Student: How can a small protein grip a surface that mixes greasy side chains with exposed backbone and polar groups? The target is a peroxiredoxin family protein from Chitinophaga, possibly just one domain, and the binder has 67 residues.

Target: MVVIVFSVDCDHCKHLTTDIIKNIDKFKNKQVLMITPFGPQPMAQYYSDFKIANYPTITMASEPTRQIMYFYNLKEFPGVYFYDKKGNLIEKHFEGGVTAADLLK

Starting binder: QKEEISEETLKILKKILKEMMKNKLFKNEEEKRPFAIIKKSEKGIEIYDISVDKDGKPVLKFEFTIN

Predicted starting complex, target first:
Amino acid sequence: MVVIVFSVDCDHCKHLTTDIIKNIDKFKNKQVLMITPFGPQPMAQYYSDFKIANYPTITMASEPTRQIMYFYNLKEFPGVYFYDKKGNLIEKHFEGGVTAADLLK
Amino acid sequence: QKEEISEETLKILKKILKEMMKNKLFKNEEEKRPFAIIKKSEKGIEIYDISVDKDGKPVLKFEFTIN
């Protein structure tokens, strides 16, 4: 499972989102959880703009206290974090210019 | 089928929340539910928070609709 911490204003984040959607057939067995530190209203705009509702393997959530950024020690959006089948955080992660291919490894 | 959030995803969200609280980010505050989870339905765009039932299972609680 992949967790993506993103900003609604971030070009790298928008590029990654588009790249995931372009390759959505490769994600049919991999859950993607997208979390933004922006509030529900800016998140809803992003969700609508990218038609996230069409992709059942993508879940989107807002964490407006921004604690998620400190939890992962995130310095650059998007942050990408991997969880194993037991739900444990794997030590592999990415920040910045990430592609859908990077999520599938 | 667009409205179902997987059990795997819900368990991971719960785990992240618990780890954040364990790291003292929310330790002595009134109970906080930091996640607003978005779903599309016939009624529009709906916002849910995540809570835990008496068996420790994550459950979604409807909060409001965005027009």
């Amino acid at each position: 499972m992949v967790v993506i911490v993103f900003s609604v204003d971030c070009d790298h984040c928008k590029h990654l989102t588009t790249d995931i959607i372009k390759n959505i057939d490769k994600f049919k067995n991999k859950q993607v959880l997208m979390i933004t530190p922006f509030g529900p209203q800016p998140m809803a705009q992003y969700y609508s703009d990218f038609k996230i509702a069409n992709y059942p393997t993508i879940t989107m959530a807002s964490e407006p206290t921004r604690q998620i950024m400190y939890f992962y020690n995130l310095k650059e959006f998007p942050g990408v974090y991997f969880y194993d089948k037991k739900g444990n955080l794997i030590e592999k992660h990415f920040e910045g210019g990430v592609t859908a291919a990077d999520l599938l490894k | 089928q667009k409205e179902e959030i997987s059990e795997e995803t819900l368990k991971i969200l719960k785990k992240i929340l618990k780890e954040m609280m364990k790291n003292k980010l929310f330790k002595n505050e009134e109970e906080k539910r930091p996640f607003a989870i978005i779903k599309k339905s016939e009624k529009g765009i709906e916002i849910y928070d995540i809570s835990v039932d008496k068996d420790g299972k994550p459950v979604l609680k409807f909060e409001f609709t965005i027009n």

Tutor: It must cover nonpolar patches without stranding polar groups away from water. Here the binder's first helix lies across target M1, L33 and F71, while its first strand pairs with the target backbone at M60 and S62. Every structure and every gain, loss or tie we discuss is a computed estimate, not a measurement.

Student: Each trial is compared with the best design so far, the parent sequence. What happens with F35->H and A36->G, where a binder loop enters the first strand?

Tutor: The predicted loss is large. Phenylalanine rests against target I35 and E63, whereas histidine only grazes the area. Glycine keeps the backbone bond to target S62, but binder K40 leaves target Y47. Lost nonpolar cover and a floppier strand could both contribute.

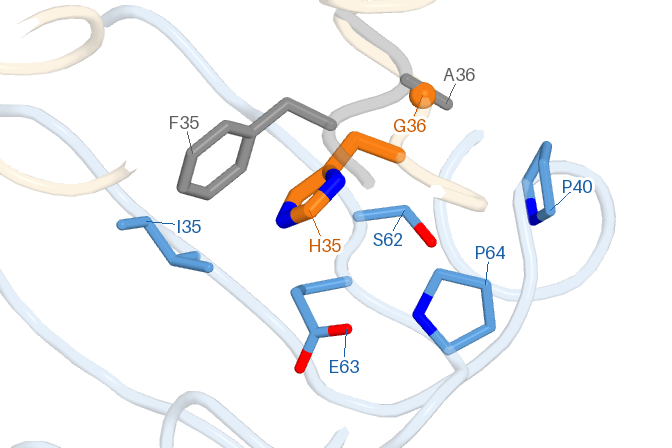
F35->H and A36->G near target I35, S62 and E63, with old side chains gray, new ones orange and target residues blue. In every panel, a dashed line is a polar contact in that particular model; the text goes by what most predictions agree on, which may be fewer bonds.

Student: What about I12->W in the first helix, with L25->Y in the following loop?

Tutor: That is inferior by the score. Tryptophan trades target G87 for V3, L33, I35 and I68, but tyrosine loses leucine's contact with target Q67, and binder T9 leaves target M1. Touching more residues need not mean fitting better.

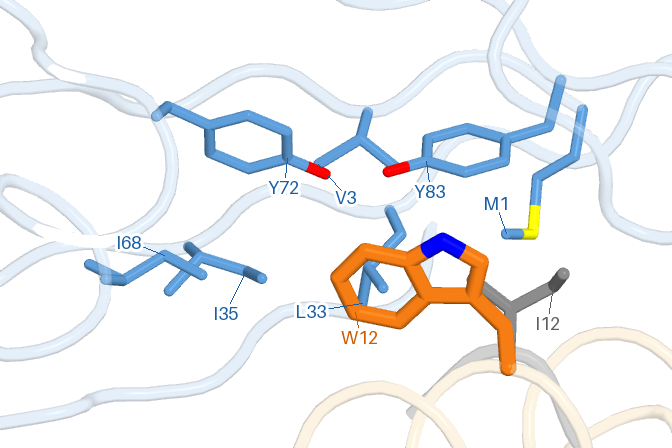
I12->W among target M1, V3, L33, I35, I68 and Y83.

Student: And I12->E with the strand replacements A36->N and I38->M?

Tutor: They are expected to hurt. Glutamate brings a charge beside target M1 and Y83, which probably prefer a nonpolar neighbor. Both strand positions keep their backbone bonds, but methionine lacks isoleucine's packing against target M60.

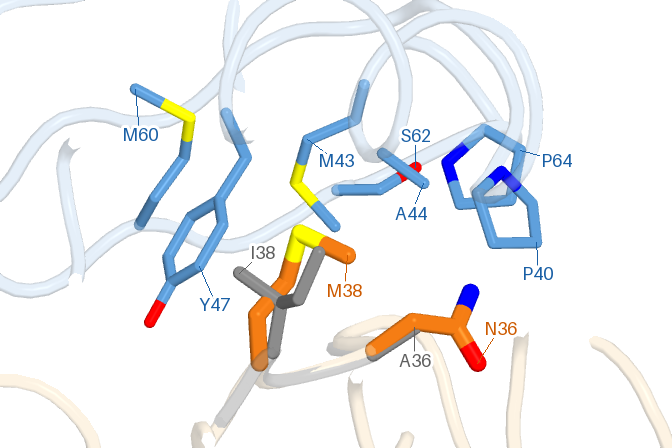
I38->M and A36->N near target M43, Y47, M60 and S62.

Student: How do P34->Q in the loop and I37->H in the strand fare?

Tutor: The design is much less likely to bind, by the model. Position 34 shifts from target E63 to P64 and T65, and binder K40 loses target Y47. Residue 37 hardly meets the target in either form, so I suspect that losing rigid proline or strand-favoring isoleucine disturbs the binder's shape.

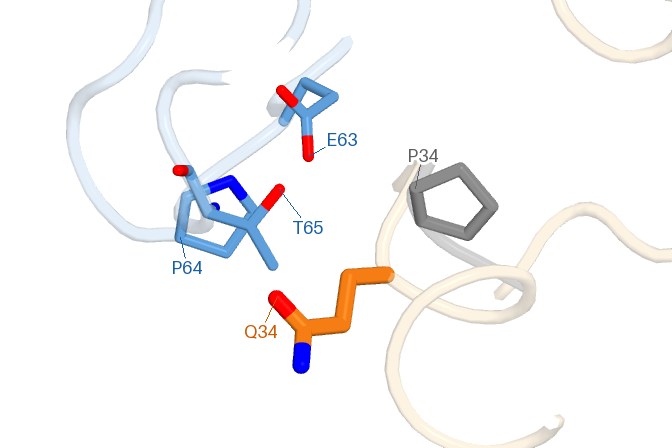
P34->Q beside target E63, P64 and T65.

Student: Suppose we take I38->V, with V52->L in the second strand?

Tutor: The predicted effect is negative. Isoleucine nestles among target M43, A44, Y47 and M60; valine, a carbon shorter, keeps the backbone bond but packs against only M43 and Y47. Position 52 stays off the interface, making an underfilled patch the likelier cause.

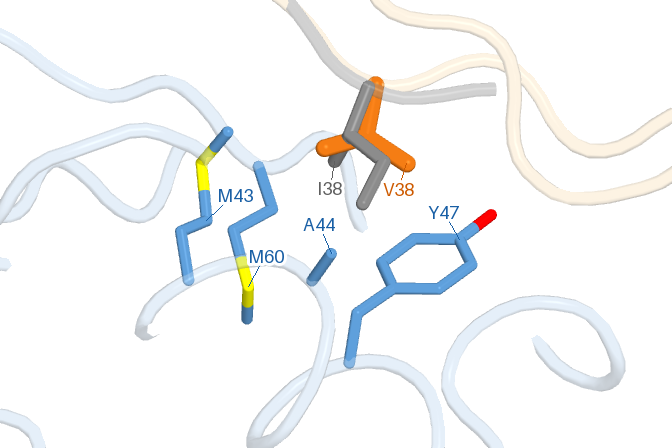
I38->V against target M43, A44, Y47 and M60.

Student: What of F35->Y and A36->L, plus I47->Y in the second strand?

Tutor: Together they give a predicted loss. Tyrosine 35 keeps the old contacts, leucine reaches target P40, and the binder's new Y47 adds contact with target M43 and a hydrogen bond to the P40 backbone. These contacts do not explain the decline.

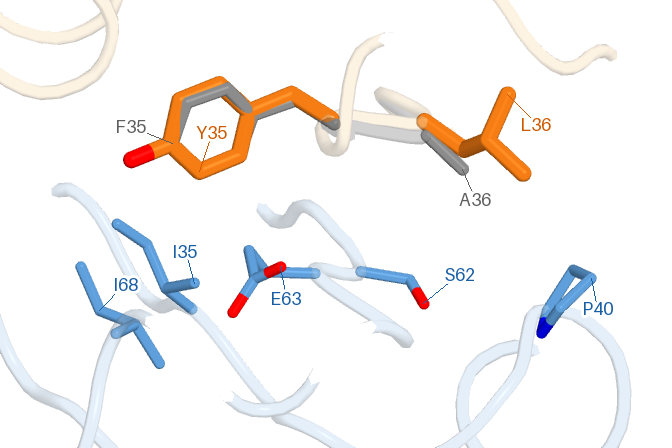
A36->L and F35->Y near target I35, P40 and E63.

Student: And M20->F in the helix, with L25->Y and P34->A in the loop?

Tutor: This set is inferior by the score. Phenylalanine meets target E63, Q67, I68 and F71 just as methionine does, and alanine still touches E63. Tyrosine again lets go of target Q67, which makes it a suspect, though it is not isolated.

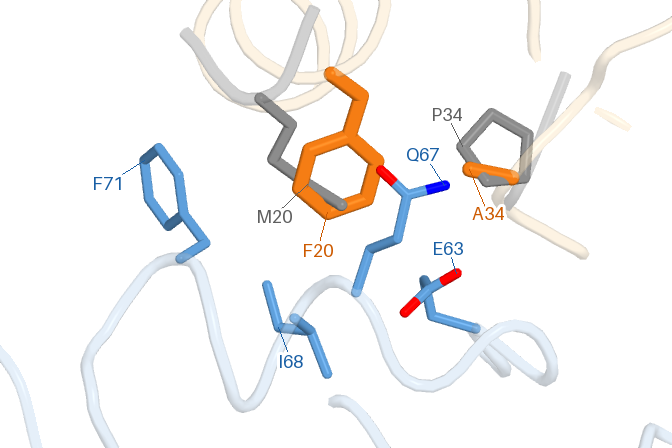
M20->F and P34->A beside target E63, Q67, I68 and F71.

Student: What follows from E8->S in the helix, L25->K and I38->E?

Tutor: A large predicted loss. The model cannot place the binder reliably, so the new contacts are unknown. In the parent sequence, I38 sits in a largely nonpolar target patch, where burying glutamate would plausibly be costly, though the other replacements may contribute.

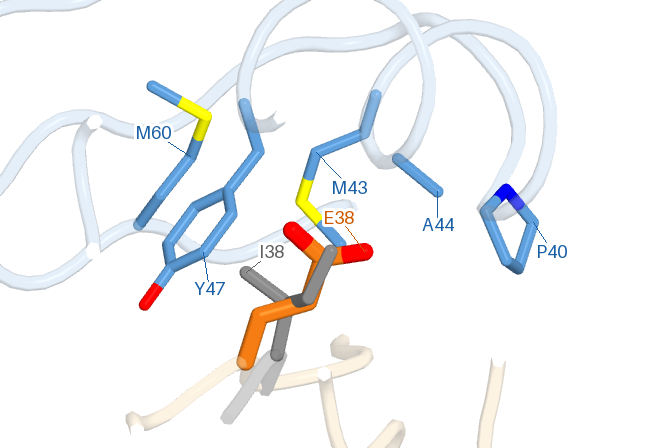
I38->E with target M43, A44, Y47 and M60.

Student: How about E4->D near the binder's start, E8->D, and F64->N in the third strand?

Tutor: The score is essentially unchanged. Position 4 has no lasting contact either way. Aspartate 8 leaves target Q31 and only brushes M1, while asparagine gives up target P40. Those contacts appear dispensable here.

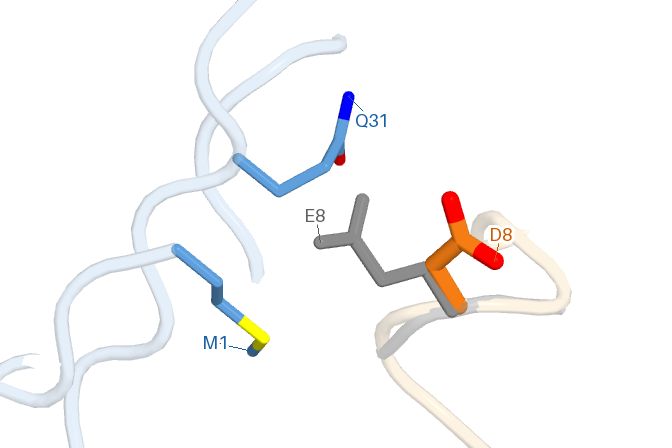
E8->D near target M1 and Q31.

Student: And K2->R with L13->V in the helix?

Tutor: They are expected to hurt. Position 2 stays clear of the target, and valine still touches target L33, but binder K15 and K40 lose hydrogen bonds to target N88 and Y47. Valine is shorter and less suited to helices than leucine, so it may seat the helix poorly.

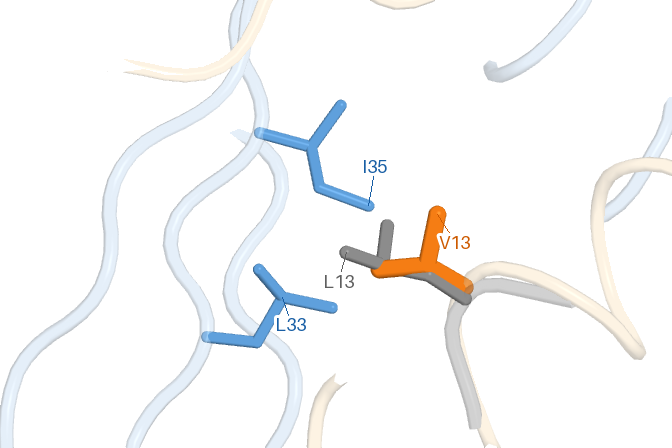
L13->V beside target L33 and I35.

Student: What about F26->L and F35->Y in the loop, with K40->S in the strand?

Tutor: The predicted effect is strongly negative. Leucine loses target Q67, tyrosine loses target I35 and E63, and serine scarcely reaches target Y47 and A53, where lysine's long chain lies. Binder K40 also supplies a backbone bond to Y47, now gone. With several regions loosening, no single replacement can be blamed.

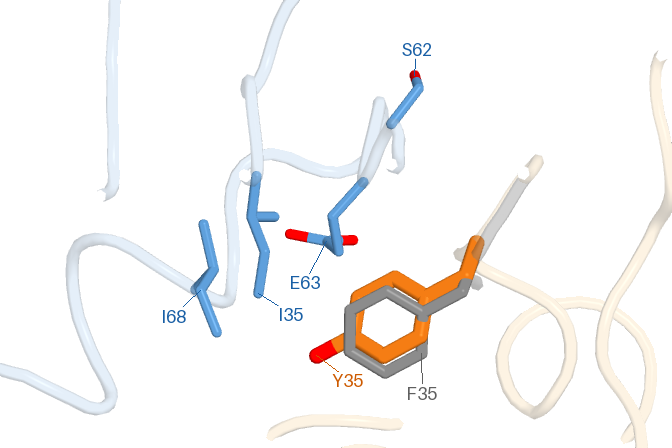
F35->Y near target I35, S62, E63 and I68.

Student: What if F26->L comes with E8->D and E19->A in the helix?

Tutor: The prediction is neutral. Alanine still touches target F71, while aspartate and leucine make only glancing contact with target M1 and Q67, respectively. So leucine 26 alone seems unlikely to explain the previous loss.

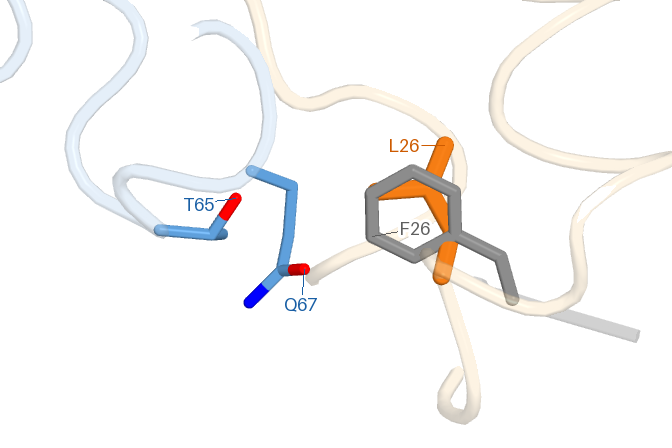
F26->L beside target T65 and Q67.

Student: And E8->R, with the strand replacements K39->F and I66->V?

Tutor: That design is less likely to bind, by the model. Arginine gains hydrogen bonds to the backbone of target Y83 and D84, but valine loses target Q41, and binder K40 stops packing against target Y47. Position 39 remains marginal. The new bonds apparently do not compensate.

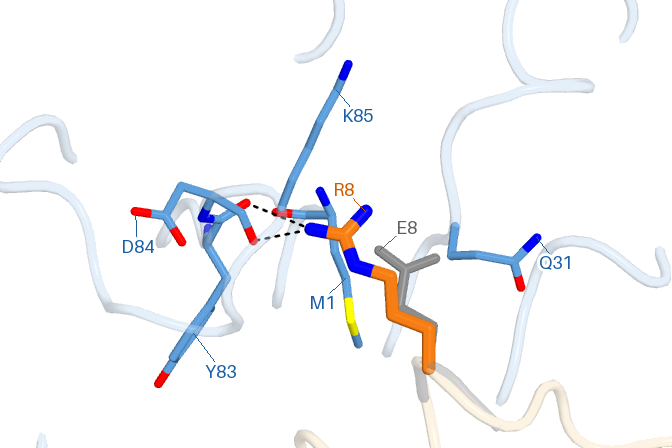
E8->R near target M1, Q31, Y83 and D84.

Student: How do I12->M, F26->L and A36->R do?

Tutor: They are superior by the score, and all enter the parent sequence. Methionine retains target M1, Y83 and G87, and leucine retains Q67. Arginine keeps the backbone bond to target S62 and reaches P40. Binder L25 gains target Y70, although binder K15 loses its hydrogen bonds. Flexible methionine may fit its nonpolar surroundings better, but the credit belongs to the set.

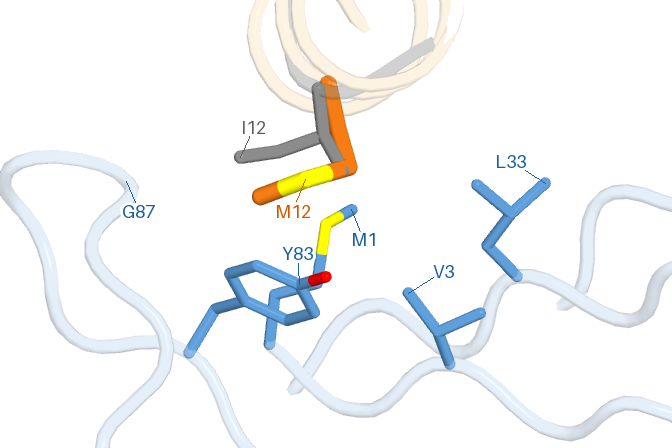
I12->M among target M1, V3, L33, Y83 and G87.

Student: From there, what about T9->A in the helix and K24->G in the loop?

Tutor: A predicted gain, and both are carried forward. Alanine keeps target T59 while giving up M1 and L33; position 24 has no stable contact either way. Meanwhile binder L13 reaches target I35, and the binder's L26 backbone bonds to target Q67. Perhaps small, helix-favoring alanine lets the helix settle, or glycine eases the turn after it.

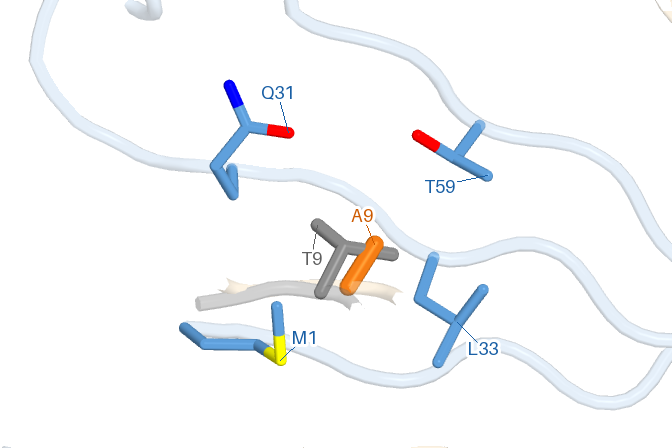
T9->A near target M1, Q31, L33 and T59.

Student: And E8->D, N23->W at the helix end, and L26->F?

Tutor: The predicted effect is negative. Aspartate again merely skims target M1, and tryptophan leans on target F71, which asparagine hardly meets. Phenylalanine still touches target Q67, but that residue's hydrogen bonds to the position 26 backbone and binder E31 disappear. Added bulk may displace the loop.

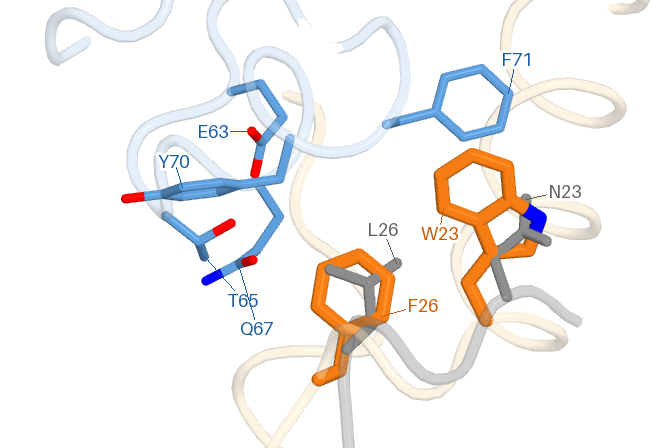
L26->F and N23->W near target Q67, Y70 and F71.

Student: What of R36->S, with I45->Q and I47->L in the second strand?

Tutor: The score stays about level. Serine loses target P40 but keeps the backbone bond to S62, leucine still covers P40, and position 45 remains peripheral. Binder K40 also loses its packing against target Y47. Neither that contact nor arginine's reach looks essential here.

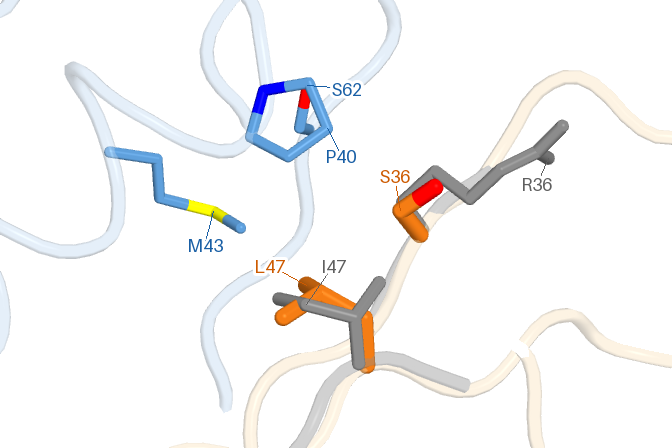
R36->S and I47->L beside target P40, M43 and S62.

Student: And N23->K with I38->V?

Tutor: These are expected to hurt. Lysine gains contact with target F71, but binder L26 separates from target Q67. Valine keeps target M60 this time yet again misses A44, consistent with that patch preferring isoleucine's extra carbon.

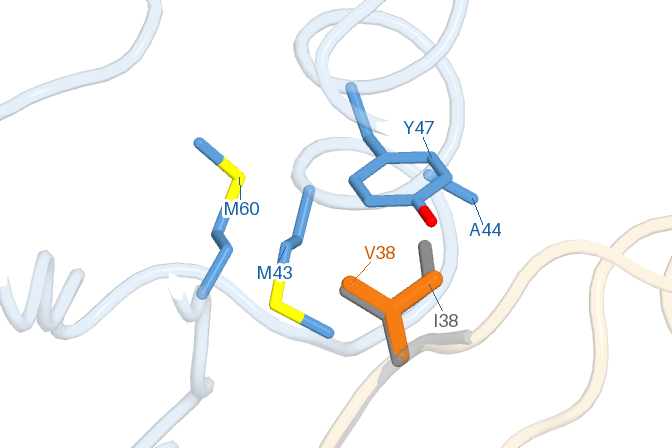
I38->V among target M43, A44, Y47 and M60.

Student: Which design is best overall?

Tutor: The one carrying T9->A, I12->M, K24->G, F26->L and A36->R. It is far superior to the start by the score, and its modelled interface is confident.

Final binder: QKEEISEEALKMLKKILKEMMKNGLLKNEEEKRPFRIIKKSEKGIEIYDISVDKDGKPVLKFEFTIN

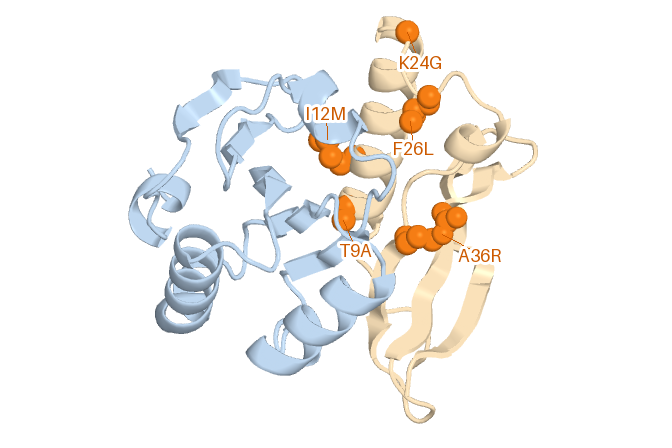
The whole final complex, with the target pale blue, the binder pale orange and side chains that differ from the start as orange spheres.

Student: So what does this target want from a binder?

Tutor: The predictions favor a strand that pairs with target M60 and S62, with binder I38 filling the patch at target M43, A44 and Y47. Binder F35 covers target I35, with P34 before it, and binder K40 lies along target Y47. Position 36 bonds through its backbone and accepts alanine, arginine or serine.

On the binder's helix, they favor small A9 and nonpolar M12, L13, I16 and M20, spanning target M1, L33, I68 and F71. In the loop, they favor G24, L25 and L26, with the L26 backbone and binder E31 hydrogen bonding to target Q67. Binder positions 8, 19 and 64 appear more forgiving.

Since replacements come in groups, the cautions are inferences: avoid charge at binder positions 12 and 38, valine at 13 or 38, tyrosine at 25, polar rings at 35, and large aromatics added merely to touch more of the target.